A phenylalanine near the C-terminus of the target, a YolD-like family protein from Bacillus, sits on a hydrophobic patch flanked by charged side chains. An 85-residue helical minibinder is modelled lying across it. Nobody has measured binding here: every structure and effect below is a computational prediction.

Target: MKFILPEHNEALRQLHLAKKIERLVLSPEQLEEFEYTIATAMSEDLALNFDLFDNRFVREITGKVGYVDHLRKEFKVKDDRGDTNFIRFADILNVKTP

Starting binder: MSPEERRERKERLKRMVEVIKFRLDFRDIRIQNALEERLRELEEEGEGSEEEMRRIRRLMRRIERIVERIMRRLDRILEEIERLQ

Computed backbone of the complex, before any changes:
Amino acid sequence: MKFILPEHNEALRQLHLAKKIERLVLSPEQLEEFEYTIATAMSEDLALNFDLFDNRFVREITGKVGYVDHLRKEFKVKDDRGDTNFIRFADILNVKTP
Amino acid sequence: MSPEERRERKERLKRMVEVIKFRLDFRDIRIQNALEERLRELEEEGEGSEEEMRRIRRLMRRIERIVERIMRRLDRILEEIERLQ
Repeated sequence: MKFILPEHNEALRQLHLAKKIERLVLSPEQLEEFEYTIATAMSEDLALNFDLFDNRFVREITGKVGYVDHLRKEFKVKDDRGDTNFIRFADILNVKTP
Repeated sequence: MSPEERRERKERLKRMVEVIKFRLDFRDIRIQNALEERLRELEEEGEGSEEEMRRIRRLMRRIERIVERIMRRLDRILEEIERLQ
């Protein structure tokens, strides 16, 4: 299921005119791929491997995404040890299947 | 339908809603962050950028209200799914 707001398209048009979208740390293509990968794994109840920015380190977590907290812009990941982790969307450096 | 099958259906439905919430939030955060960065750059440019800054702020507020409304509806759907027999 694809969900795109017209307002998000308008924002992208504004950013394109200003040529600012290309200055994000990750490319738009990489972020779209992350979205697809995470959404698919959530739908199929599959685990993912995340590389996360944590202060000045790269931290690795493997687990299933279950709960999305809109207010905090985080999602809950239960790792393979059974521990609960909350991942900020902004901290994601990479995601892949294990 | 057995109780186990009913529970599994409920869990599948909840996952579908959480996927929708995730996709909306993930896109919204990327766009809001990019718009905030643009505002900071326009503030540094100073005079001559005020109309663009107002336009961006209005767009950000409009998006925020729409996303919040959609999220509240999705949360109500999750509550209805939990009450399924």

That phenylalanine is the target's F89. The binder's first helix rests F22 and F26 against it, while binder D25 pairs with target K73 and binder R23 and R27 pair with target E35. Each mutant is built on and compared with the template, the best design so far.

## Mutant 1: R40F

R40F greatly improves predicted binding and becomes the template. Binder R40 has no stable partner, whereas phenylalanine packs against the target's helical H16 and L17, and the pose shifts. The gain may come from the new packing, from removing a positive charge near target R13 and K20, or both.

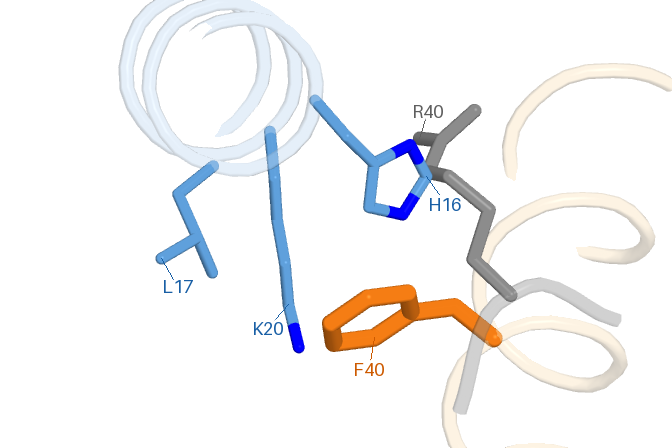
R40F beside target H16, L17 and K20, with the old binder laid onto the new pose (old side chain gray, new orange, target blue). Dashes in these pictures mark polar contacts in a single prediction; only those that persist from model to model count as bonds in the text.

## Mutant 2: E18Q+V19A+E68D

The calculation favors E18Q+V19A+E68D, so all three are carried forward. Binder Q18 still touches target Y67 and hydrogen-bonds to the V68 backbone, and binder D68, on the second helix, keeps the hydrogen bond to target H70. Alanine at 19 retains target A39 but gives up M42 and S43. These contacts do not explain the gain.

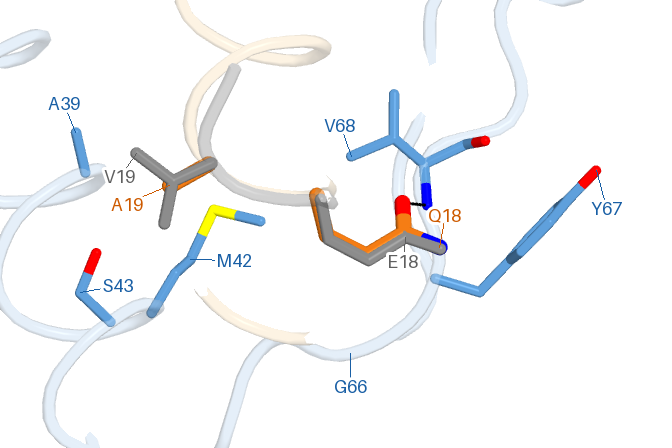
E18Q and V19A with target A39, M42, S43, Y67 and V68.

## Mutant 3: A19V+F22Y+N33D

With A19V+F22Y+N33D, predicted binding is essentially unchanged, and the template stays. Valine trades target A39 for M42 and S43, and tyrosine keeps all of the old ring's partners except A39. Binder D33 gains salt bridges to target K19 and R23, while binder R27 switches from target E35 to E32. Tyrosine seems tolerable, though gains and losses could be cancelling.

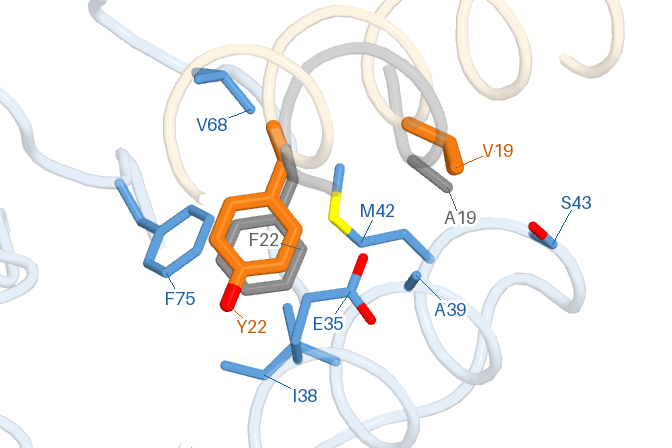
F22Y and A19V among target E35, I38, A39, M42, S43 and F75.

## Mutant 4: Q18I+R30K+V67I

Q18I+R30K+V67I sharply reduces predicted binding. Isoleucine at 18 cannot form a side-chain hydrogen bond, and leaves target Y67 and V68 for M42. Binder K30 moves from target L31 to P28 and E32, while position 67 still only grazes target H70. Either lost anchor could be responsible.

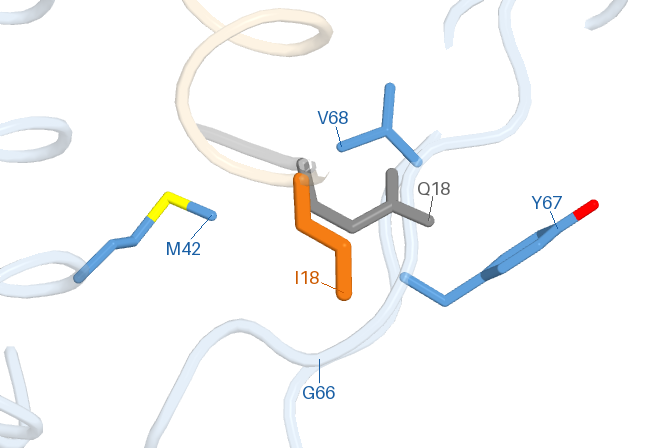
Q18I near target M42, G66, Y67 and V68.

## Mutant 5: D28E+I29V+E37D+M71I

Predicted binding improves with D28E+I29V+E37D+M71I, the new template. The longer E28 reaches a salt bridge with target K73. Binder position 37, previously just brushing target K20, now packs against it, hydrogen-bonds to H16 and pairs with the target's R23. Binder V29 keeps target K73 but loses F89, and binder I71 stays on target H70. Binder F40 and E44 also pick up target R13. Better charge pairing is a plausible cause, though no mutation is isolated.

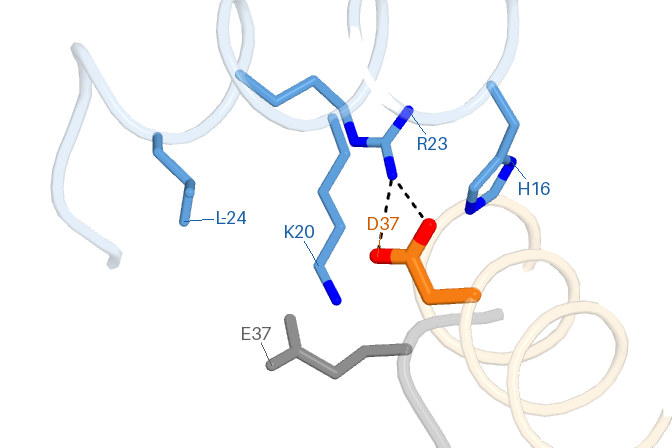
E37D with target H16, K20, R23 and L24.

## Mutant 6: R30I+E41K+D68G

R30I+E41K+D68G is strongly disfavored by the calculation. Isoleucine still touches target L31 but lacks arginine's charge, binder K41 loses a faint contact with target K20, and glycine removes the hydrogen bond to target H70. Binder residues 18, 19 and 21 also lose packing, so the damage may be spread out.

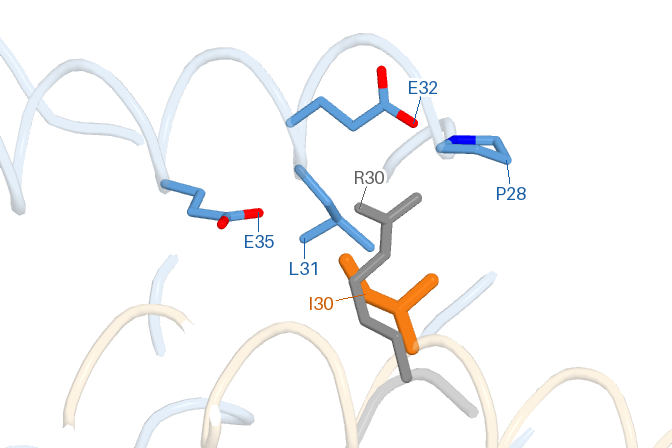
R30I beside target P28, L31, E32 and E35.

## Mutant 7: R27K

R27K leaves predicted binding about where it is and is not kept. Lysine reproduces both the packing and the salt bridge with target E35, suggesting that either long, positive side chain will do.

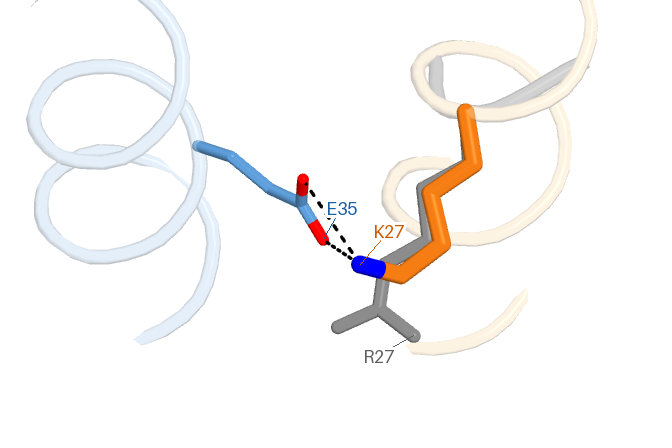
R27K facing target E35.

## Mutant 8: F26A

Predicted binding drops steeply with F26A. The binder's ring spans target L31, E35 and F89, whereas alanine reaches only E35. Farther along, binder D37 and E44 lose their links to target H16 and R13. This single mutation points to a hydrophobic patch that needs a bulky side chain covering it.

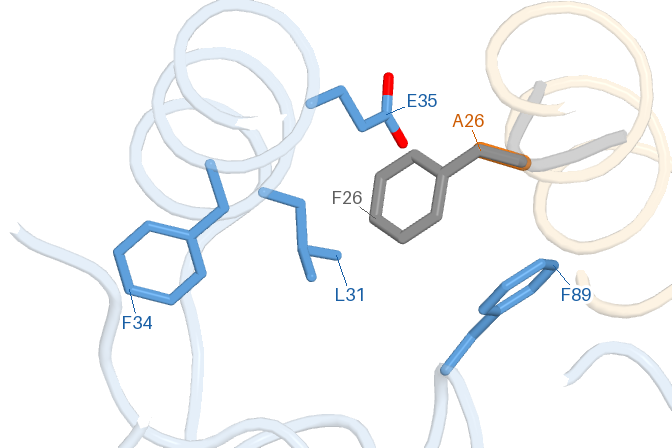
F26A with target L31, F34, E35 and F89.

## Mutant 9: R27I+F40L+E44D

The calculation heavily disfavors R27I+F40L+E44D. Isoleucine packs on target E35 but cannot pair with its charge. Leucine only skims target R13, H16 and L17, where the ring packs, and binder D44 preserves the salt bridge to R13. The missing E35 salt bridge is one suspect, but the effects cannot be separated.

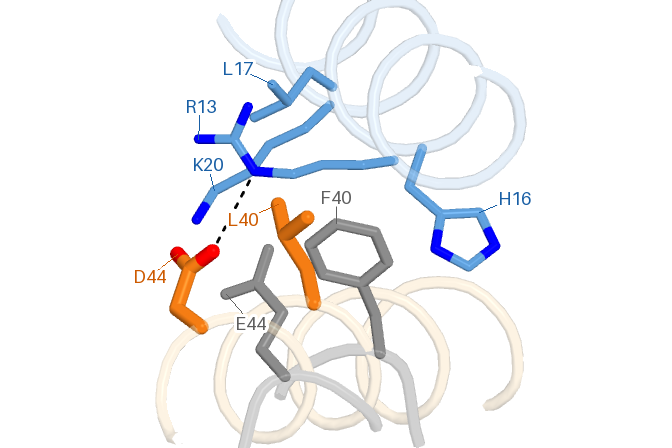
F40L and E44D near target R13, H16, L17 and K20.

## Mutant 10: A19L+V29K+R30F

For A19L+V29K+R30F, predicted binding is much reduced. Leucine adds target S43 to A39 and M42, and phenylalanine adds P28 and E32 to L31. However, binder K29 loses the contact with target K73, perhaps through repulsion, and binder F22 comes off target F89. The added bulk may be displacing the central packing.

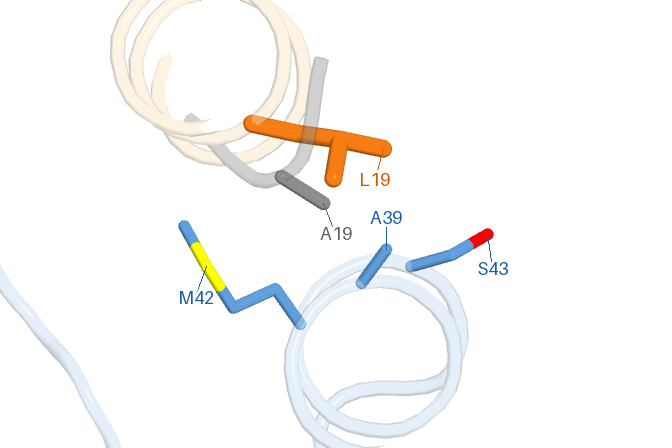
A19L against target A39, M42 and S43.

## Mutant 11: R30D

R30D alone causes a large reduction in predicted binding. Arginine's long chain lies against target L31, which aspartate hardly reaches, and binder D37 loses target H16 and K20. A negative charge near target E32 and E35 probably adds to the cost.

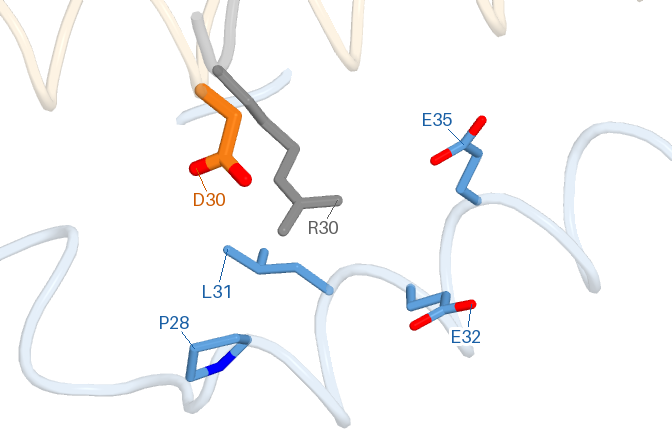
R30D beside target P28, L31, E32 and E35.

## Mutant 12: F40P

F40P makes no real difference to predicted binding, so the template keeps phenylalanine. Proline retains target H16 but loses R13 and L17. That is surprising for a residue that usually disrupts helices, and it suggests that R40F may owe more to removing arginine than to adding a ring.

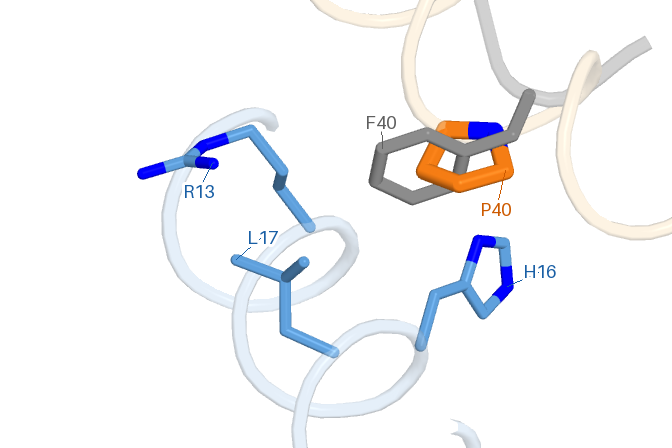
F40P with target R13, H16 and L17.

## Mutant 13: R15Y+Q18W+E28W+F40Y

R15Y+Q18W+E28W+F40Y is strongly disfavored, and the calculation finds no reliable pose from which to read new contacts. In the template, binder R15, Q18 and E28 meet target D45, the V68 backbone and K73, respectively, while binder F40 lies by target H16. Large aromatics may fit poorly at those three polar positions.

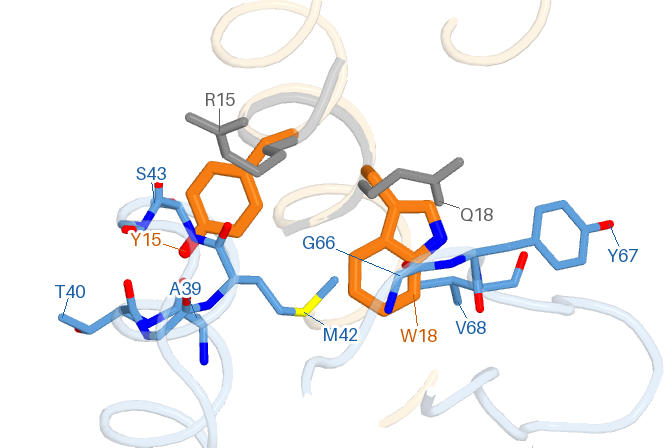
Q18W and R15Y near target M42, S43, Y67 and V68, with the mutant laid onto the template's pose.

## Mutant 14: F22L+D25S+F26N+E44R

Predicted binding falls a long way with F22L+D25S+F26N+E44R. Leucine stays in the hydrophobic patch but loses target E35 and A39. Serine keeps the hydrogen bond to target H70 without the K73 salt bridge, asparagine barely reaches target L31, E35 and F89, and binder R44 faces the like-charged target R13. Given F26A, losing that ring could be enough by itself.

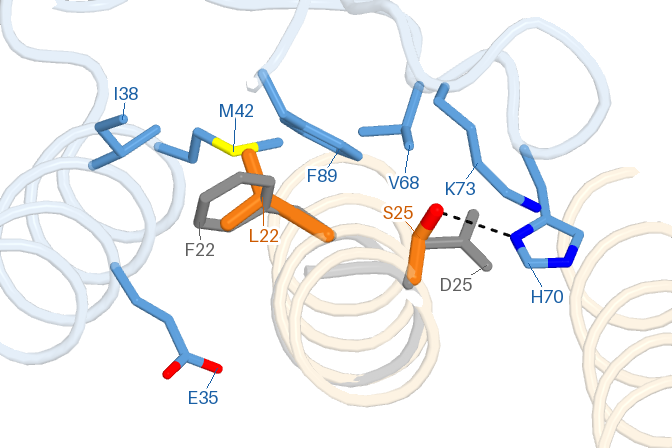
F22L and D25S among target I38, M42, V68, H70, K73 and F89.

## Mutant 15: E44L

Under E44L, predicted binding holds roughly steady, and the template is retained. Leucine packs against target R13 in place of the salt bridge, while binder D37 loses target H16 and K20. This peripheral charge pair appears replaceable.

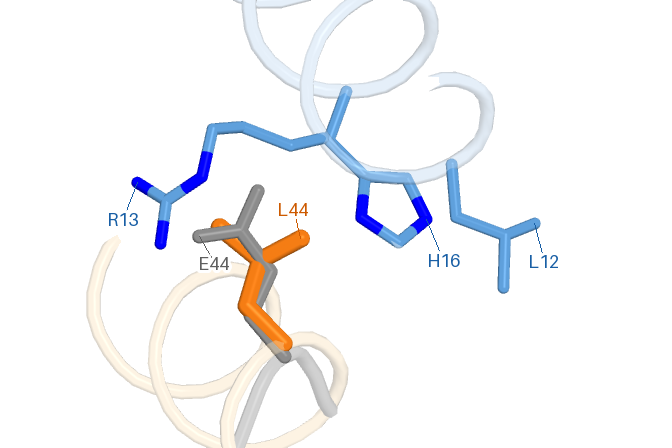
E44L by target L12, R13 and H16, with the old binder laid onto the new pose.

## Mutant 16: F22I+F26R+E41D+V67T

F22I+F26R+E41D+V67T greatly reduces predicted binding and yields no trustworthy pose. Binder positions 41 and 67 only graze the target in the template. The likelier cause is losing both rings over target F89, with a charge introduced onto the hydrophobic patch.

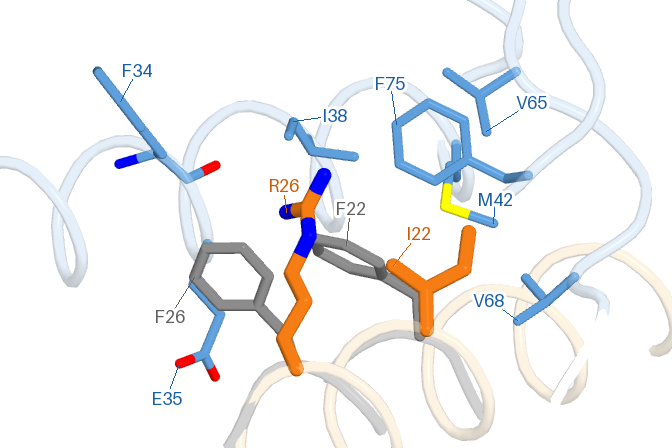
F22I and F26R near target F34, E35, I38, M42 and F75, with the mutant laid onto the template's pose.

## What the target wants

The best design is mutant 5, which carries E18Q+V19A+D28E+I29V+E37D+R40F+E68D+M71I. Its interface is confidently modelled, and its predicted binding is far better than the starting binder's.

Final binder: MSPEERRERKERLKRMVQAIKFRLDFREVRIQNALEDRLFELEEEGEGSEEEMRRIRRLMRRIERIVDRIIRRLDRILEEIERLQ

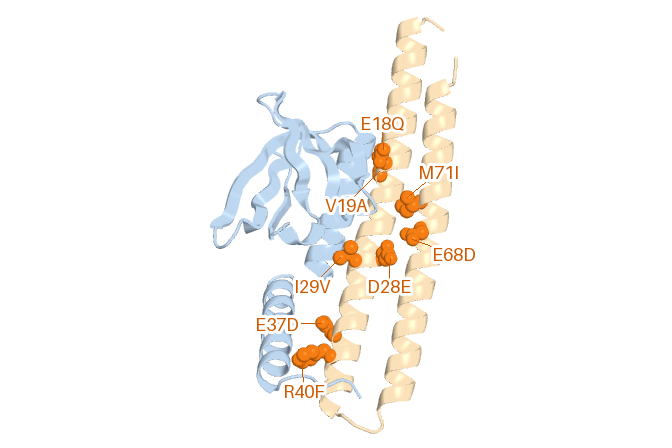
The final complex, with the target pale blue, the binder pale orange and the mutated side chains as orange spheres.

The predictions favor an aromatic core, with binder F22 against target I38, M42, F75 and F89, and binder F26 against target L31 and F89. The evidence is firmest for F26, since position 22 only changes alongside other mutations.

Around that core, they favor complementary charges. Binder R23 and arginine or lysine at 27 meet target E35, binder D25 and E28 meet target K73, and binder D37 meets target K20 and R23. Arginine is best kept at binder position 30, where every mutant that replaces it is disfavored, although only aspartate is tested alone. The best design also keeps hydrogen bonds from binder Q18 to the target's V68 backbone and from binder D68 to target H70.

The edge is more forgiving: binder position 40 does better with phenylalanine or proline than with arginine, and 44 accepts glutamate or leucine. The calculations argue against shrinking F26 or putting an acid at 30 and, less conclusively, against facing like charges or loading the polar rim with large aromatics.